# Substitutions in a minibinder against a TIGR02646 family protein

The target was a TIGR02646 family protein from Spirosomataceae, and the sequence used may represent a single domain of it. The modelled binding site lay on a mostly helical surface toward its C-terminal end.

Target sequence: MRKVDKDLVQKPASLTLPELADLLKAIETDKNLINSDIYRGKIRNDDGTLHKEEVVEALEAIYNGKCAYCEDFTSTEIEHYRPKSRTMYFPKHGGYFWLCYEWSNLIPSCHGCNKSKSFEFPIKNQHVRLPDCYTDQVLDLEKCVARNTPLINEEPYLLHPEIDEPKEYLSFQIDEKKRGIALTGLDGSNKRGEETIRICNLNREELLRKRQEAVIFPILKHFKLAFSLLSKQTISKPQFIELIYAIFEDLEKEKHSNERPFTLLRKTIMESPQSFKSLITNQLPEAQQQFIQLSFESYFHSHF

Starting minibinder, 77 residues: MEREPPREGEAFRLAFRNELGVARIFQRDGELRLTRRLRRPDDDDADALERILKELLAAAMDHPAFEEFYREMEAAA

Predicted starting complex, target first:
Amino acid sequence: MRKVDKDLVQKPASLTLPELADLLKAIETDKNLINSDIYRGKIRNDDGTLHKEEVVEALEAIYNGKCAYCEDFTSTEIEHYRPKSRTMYFPKHGGYFWLCYEWSNLIPSCHGCNKSKSFEFPIKNQHVRLPDCYTDQVLDLEKCVARNTPLINEEPYLLHPEIDEPKEYLSFQIDEKKRGIALTGLDGSNKRGEETIRICNLNREELLRKRQEAVIFPILKHFKLAFSLLSKQTISKPQFIELIYAIFEDLEKEKHSNERPFTLLRKTIMESPQSFKSLITNQLPEAQQQFIQLSFESYFHSHF
Amino acid sequence: MEREPPREGEAFRLAFRNELGVARIFQRDGELRLTRRLRRPDDDDADALERILKELLAAAMDHPAFEEFYREMEAAA
Repeated sequence: MRKVDKDLVQKPASLTLPELADLLKAIETDKNLINSDIYRGKIRNDDGTLHKEEVVEALEAIYNGKCAYCEDFTSTEIEHYRPKSRTMYFPKHGGYFWLCYEWSNLIPSCHGCNKSKSFEFPIKNQHVRLPDCYTDQVLDLEKCVARNTPLINEEPYLLHPEIDEPKEYLSFQIDEKKRGIALTGLDGSNKRGEETIRICNLNREELLRKRQEAVIFPILKHFKLAFSLLSKQTISKPQFIELIYAIFEDLEKEKHSNERPFTLLRKTIMESPQSFKSLITNQLPEAQQQFIQLSFESYFHSHF
Repeated sequence: MEREPPREGEAFRLAFRNELGVARIFQRDGELRLTRRLRRPDDDDADALERILKELLAAAMDHPAFEEFYREMEAAA
């Protein structure tokens, strides 16, 4: 999960149409009227073929084509952060149907995360109901924004990538069964990290492996190449140090690259010498671990 | 660079000094440590600091105390 700022992009015109007020009113009596063409932002050519999907395209631009929850580069769906049709723990709530076209409630999610999340939306306090979003008996769109009162006062356990800073709630470790890299909830996160991992199944075997393959293995391969060049005397010891530092500089740049998968993991690796040791150094050949760790500590202290 | 007496739990201790400060590399409980102290700590030029630390690491790799350590790293390559 990466923190995203939707305020850098204009809300799609499909979500601001004047007729939406009447459509939301109709949905109050029949939730089957919720229309995916609207919350996808479908626009058709004169011949009826699909021209574009304004909401889908805007979310892809903001999230760089990545899943909001797992950060993988897989096909995404429009996910309702607050579920539109029902809430798993409160069936009489009836879902957040009046939020079905709310921009802050729409995020891109891969099939695996969306399937696991389903209708789960656990909260600490009480679920907001439609009348709580009224002002003078009329739906107040400002009260429908996810970061605003009354919605923020529910204290949801699920992290929201546009509200929450994921580094405050989530970290990483090598999986206990050595199957890859696992997410962990940080101590004192009020269960929000742990619940987000559970709700979206963020430690499913596929993701453990993909984090290892996409992020860790390329790093280990670069160090292996550097040591091979040194061993063959193709490069000098000063040149080897320059190459090791160049690897660290590349990792520092990649942690800010929104075009890369798993940027939270990349940031976590580079956050401290302890994080680098636990995720990278401990996976190197034993004889190489101490020198690479010393080199990273030297690099880290020259930049921070 | 000079070899200093090992402290409790240290296998070896090296110090190297230049005009900008002193850095030490030591092995304690099987782990390498690097410490540094700048003579004028209000200088925050990261590029100058990086060059100093690279030169110290390269000089340490050539030191006889690192020779056994370096051979083990090469054998693992």

All structures and changes in binding described here were computed, not measured. Each mutant was made from the running best and compared with it, beginning with the starting design, which the model could not place reliably on the target.

## p.Leu57Lys + p.Asp62Pro

The first mutant replaced Leu57 with lysine and Asp62 with proline in the binder's first helix, where neither had an identifiable target partner. It was expected to be a weaker binder and was dropped. Its placement remained uncertain, so contacts could not explain the loss. Proline can disrupt a helix and lysine put a charge at a hydrophobic position, but their effects were not separated.

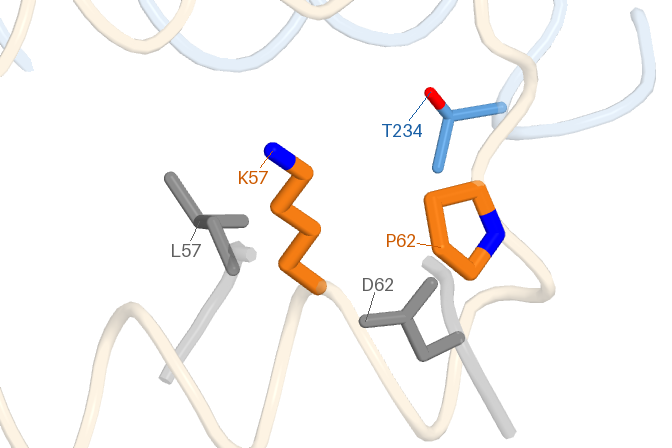
Close-up of p.Leu57Lys + p.Asp62Pro with the old binder laid onto the new pose, showing old side chains in gray, new ones in orange and target Thr234 in blue. Only one of the repeated predictions is pictured each time, with dashes for its possible hydrogen bonds; the description keeps to bonds found in a majority of the models.

## p.Asp62Glu

Binder Asp62, still without assignable contacts, was lengthened to glutamate. Predicted binding was about the same, and aspartate stayed. The substitution preserved the negative charge and left the binding geometry unresolved.

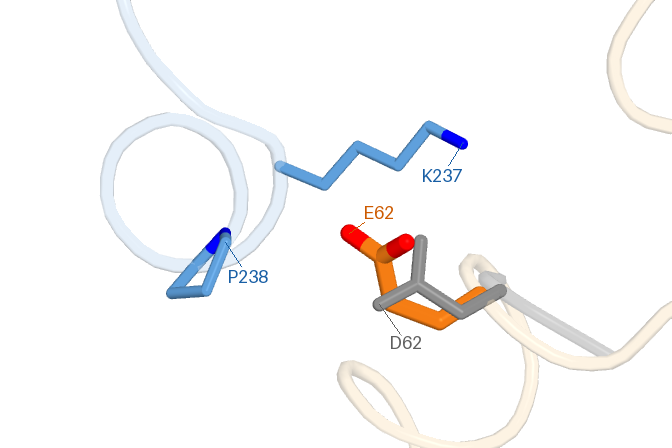
The p.Asp62Glu substitution with target Lys237 and Pro238.

## p.Gln27Arg

On the binder's second strand, Gln27, whose partners were likewise unknown, became arginine. This mutant was expected to bind about as well as the starting design and was not kept. Adding a positive charge here did not settle the binder onto the target.

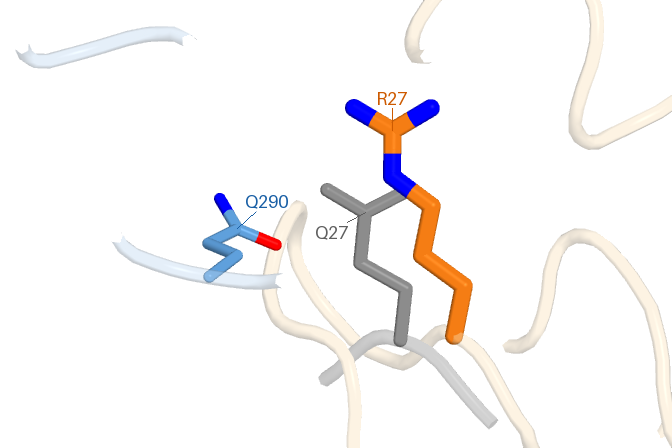
The p.Gln27Arg substitution with target Gln290.

## p.Ile25Leu + p.Leu49Asp

Ile25 in the binder's second strand became leucine, and Leu49 in its first helix became aspartate; neither original residue had dependable contacts. The pair was expected to give a weaker binder and was discarded. No reliable interface emerged to explain why. Trading a hydrophobic side chain for an acid was the more drastic change, but neither substitution was tested alone.

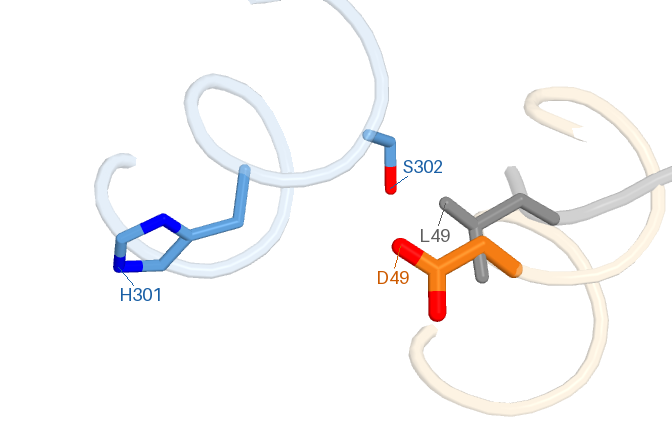
The p.Leu49Asp substitution with target His301 and Ser302.

## p.Leu53Phe

Leu53, in the binder's first helix and with no established partner, was changed to phenylalanine. The mutant was expected to be a stronger binder and became the running best. The complex could now be modelled with confidence, and Phe53 rested against target Ser298. The broad, rigid ring may have supplied enough packing surface to favor one orientation.

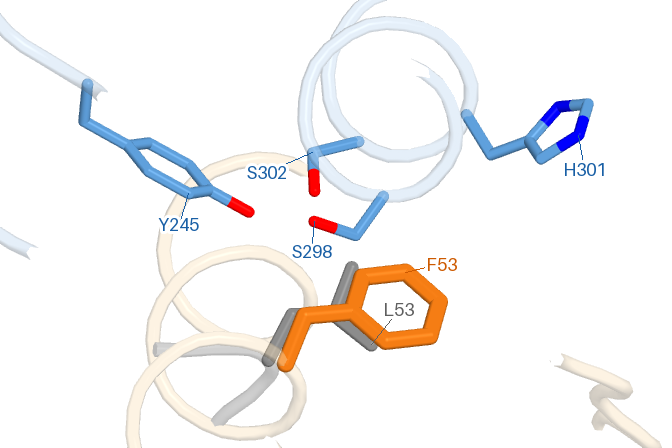
The p.Leu53Phe substitution with target Tyr245, Ser298, His301 and Ser302.

## p.Lys54Trp

Tryptophan replaced the binder's neighboring Lys54, which lay against target Ile241, Glu242 and Tyr245 and formed a salt bridge with Glu242. The result was expected to be a far weaker binder, so lysine was retained. The mutant no longer had a well-defined position on the target. Lysine probably suited this spot because its slender chain could pack while its tip paired with the acid, a combination that a bulky, neutral ring could not offer.

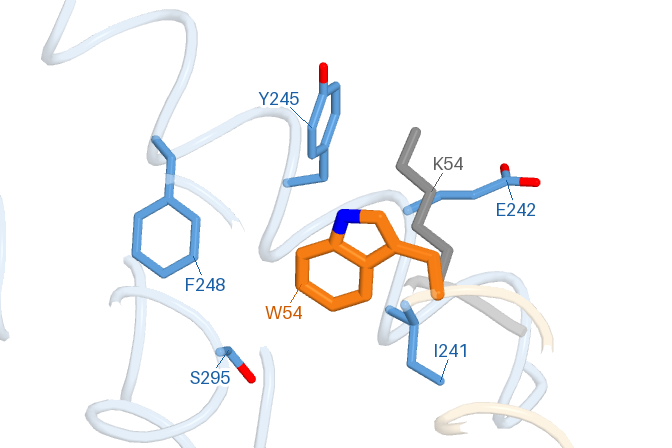
The p.Lys54Trp substitution with target Ile241, Glu242, Tyr245, Phe248 and Ser295.

## p.Glu50Ile + p.Glu74Leu

Binder Glu50 became isoleucine and Glu74 became leucine. In the first helix, Glu50 had touched target Tyr245 and hydrogen-bonded to His303, while sitting near the like charge of Glu249. In the second helix, Glu74 had only grazed target Leu230 and Ser231. This mutant was expected to be a far stronger binder, and both substitutions joined Phe53 in the running best.

Ile50 packed against target Tyr245 and His303, and Leu74 made fuller contact with Leu230 and Ser231. Elsewhere, binder Met73 gained packing and a backbone hydrogen bond with target Gln288, while binder Ala76 reached target Pro285. Relief of charge repulsion and better hydrophobic contact were both plausible causes, but the gain could not be assigned to either substitution alone.

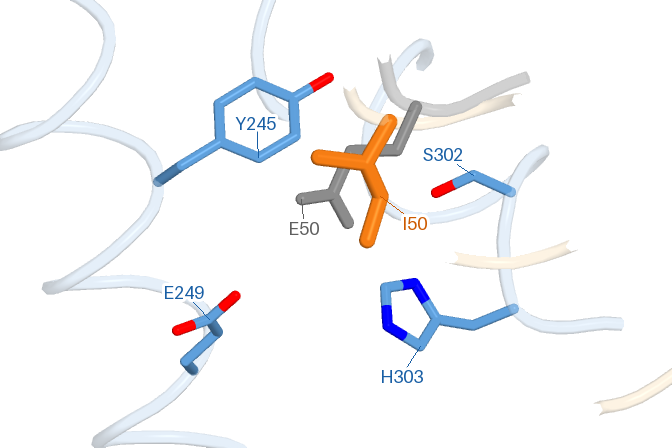
The p.Glu50Ile substitution with target Tyr245, Glu249, Ser302 and His303.

## p.Ile25Val

Binder Ile25, which leaned on target Leu294 from the second strand, was shortened to valine. Little change in binding was expected, and the running best kept isoleucine. Valine still reached Leu294, suggesting that the extra carbon contributed little.

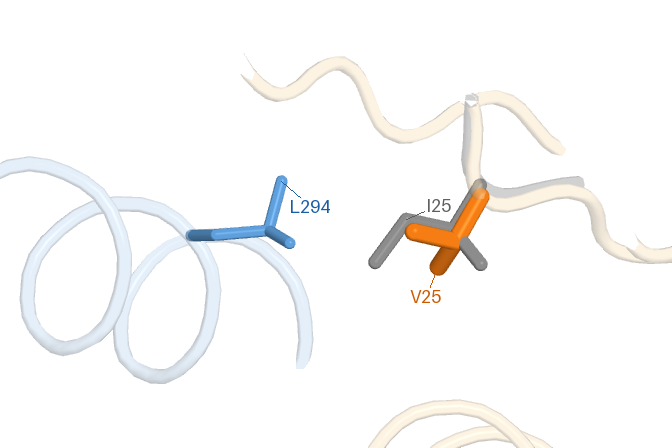
The p.Ile25Val substitution with target Leu294.

## p.Met73Ile

In the binder's second helix, isoleucine replaced Met73, which touched target Phe227, Gln288 and Phe291 and hydrogen-bonded to Gln288 through its backbone. A far weaker binder was expected, and the mutant was set aside. Ile73 kept both phenylalanine contacts but lost the interactions with Gln288. A shorter side chain that branches near the backbone may have fitted this space less well than flexible methionine.

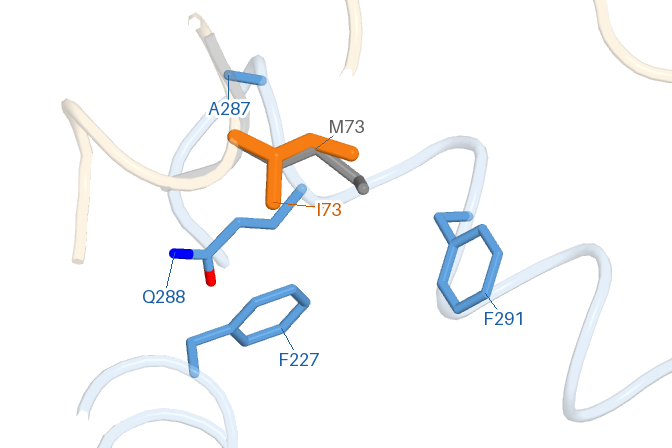
The p.Met73Ile substitution with target Phe227, Ala287, Gln288 and Phe291.

## p.Leu74Phe

The adjacent binder residue, Leu74, sat against target Leu230 and Ser231 and was enlarged to phenylalanine. The mutant was expected to be a weaker binder, so leucine stayed.

Phe74 still packed against Leu230 but now met Ser231 through a hydrogen bond from its own backbone. Binder Tyr70 left target Leu230 and Lys237 and hydrogen-bonded to Gln290, while binder Met73 gained contact with target Ala287 but lost its bond to Gln288. The ring seemed to have shifted the second helix into a less favorable fit, despite the new hydrogen bonds.

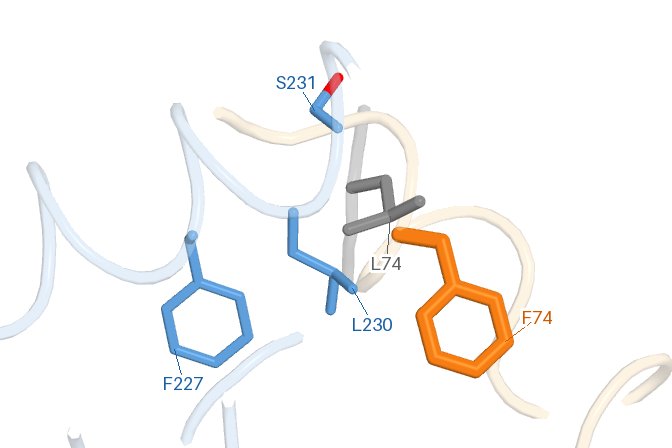
The p.Leu74Phe substitution with target Phe227, Leu230 and Ser231.

## p.Arg33Asn

Arg33, on the binder's third strand, only brushed target Leu294 and was exchanged for asparagine. The mutant was expected to be neither appreciably stronger nor weaker as a binder and was not carried forward. Asn33 made the same marginal contact, consistent with a peripheral role.

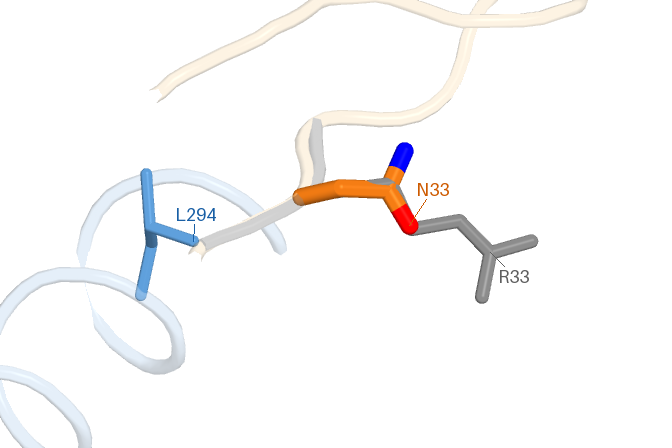
The p.Arg33Asn substitution with target Leu294.

## p.Phe53Arg

Arginine took the place of binder Phe53, which by then lay against target Ser298 and Ser302. This was expected to make a far weaker binder, and phenylalanine remained. Arg53 touched Ser298 and hydrogen-bonded to its backbone but lost Ser302, and binder Leu34 lost contact with Ser298. The new bond probably could not repay the loss of the ring and the cost of partly burying a charge.

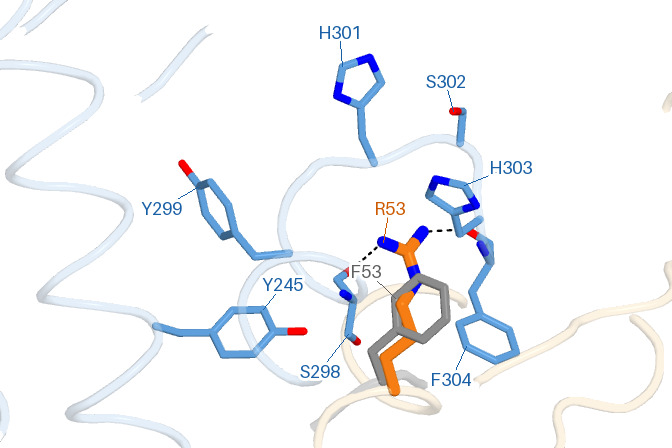
The p.Phe53Arg substitution with target Tyr245, Ser298, Tyr299, His301, Ser302, His303 and Phe304.

## p.Leu32Glu

Leu32, in the binder's third strand, became glutamate. The leucine had nestled against target Gln290, Phe291 and Leu294, with its backbone hydrogen-bonded to Gln290. The mutant was expected to be a far weaker binder and was rejected. It could not be placed reliably, plausibly because a carboxylate is costly to strip of water against such a nonpolar patch.

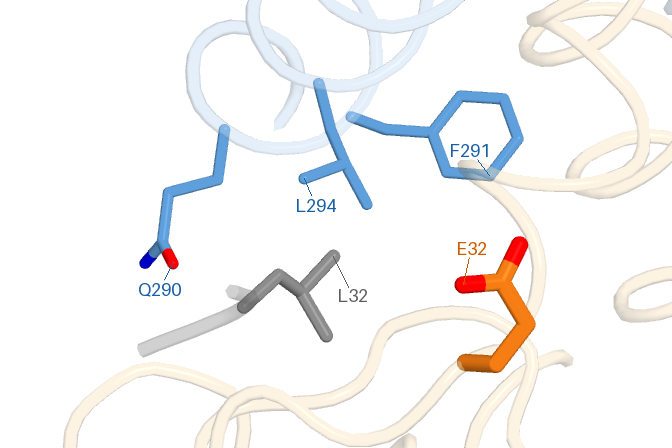
The p.Leu32Glu mutant laid onto the earlier design's pose, with target Gln290, Phe291 and Leu294.

## p.Leu57Tyr

Tyrosine replaced Leu57, which reached from the binder's first helix to target Ile241, Phe291, Leu294 and Ser295. Expected to be a stronger binder, this mutant became the running best.

Tyr57 kept those partners, added packing against Ser298, and hydrogen-bonded to Ser298 and the backbone of Leu294. Binder Ala46 gained contact with target His303, as did binder Ile50 with target Tyr299 and Ser302. Meanwhile, binder Leu34, Arg36 and Met73 lost packing against target Ser298, His301 and Gln288, respectively. A ring that covered the hydrophobic patch, with a hydroxyl to engage its polar edge, probably outweighed those losses.

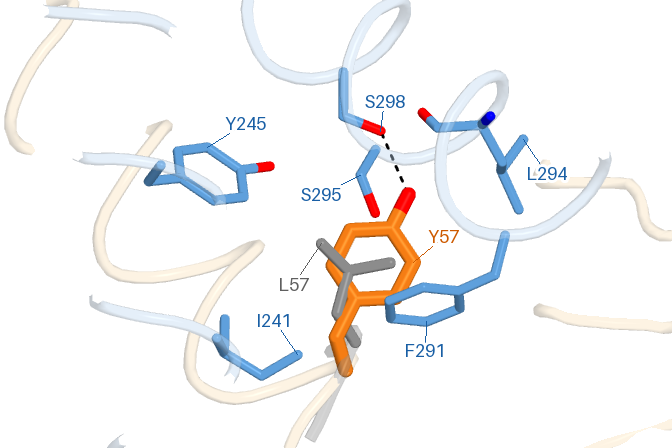
The p.Leu57Tyr substitution with target Ile241, Tyr245, Phe291, Leu294, Ser295 and Ser298.

## The final design: p.Glu50Ile + p.Leu53Phe + p.Leu57Tyr + p.Glu74Leu

The best design overall carried these four substitutions. It had a confidently modelled interface and was expected to be a far stronger binder than the starting design.

Final sequence: MEREPPREGEAFRLAFRNELGVARIFQRDGELRLTRRLRRPDDDDADALIRIFKELYAAAMDHPAFEEFYREMLAAA

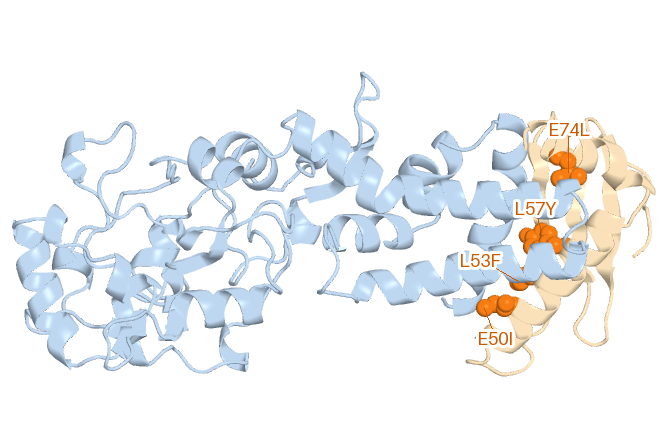
The whole final complex, with the target in pale blue, the binder in pale orange and side chains that differ from the start as orange spheres.

## What the predictions favored

The binder's first helix carried much of the interface. The predictions favored phenylalanine at 53 against target Ser298, tyrosine at 57 over the patch around target Phe291 and Leu294, and lysine at 54 opposite target Glu242. Binder Met61 added packing and Asp62 formed a salt bridge with target Lys237, though neither was varied once the complex was well defined.

On the second helix, methionine was preferred to isoleucine at 73, beside target Phe227 and Phe291. Aliphatic side chains at binder positions 50 and 74, facing target Tyr245 and Leu230 respectively, were favored as a pair over glutamates. On the strands, hydrophobic Leu32 appeared important, whereas valine at 25 and asparagine at 33 were tolerated.

The predictions argued against an acid at binder position 32, arginine at 53, tryptophan at 54 and phenylalanine at 74. Aromatic rings improved predicted binding only at 53 and 57, and new hydrogen bonds accompanied a predicted gain only when the substituted residues also kept their packing partners.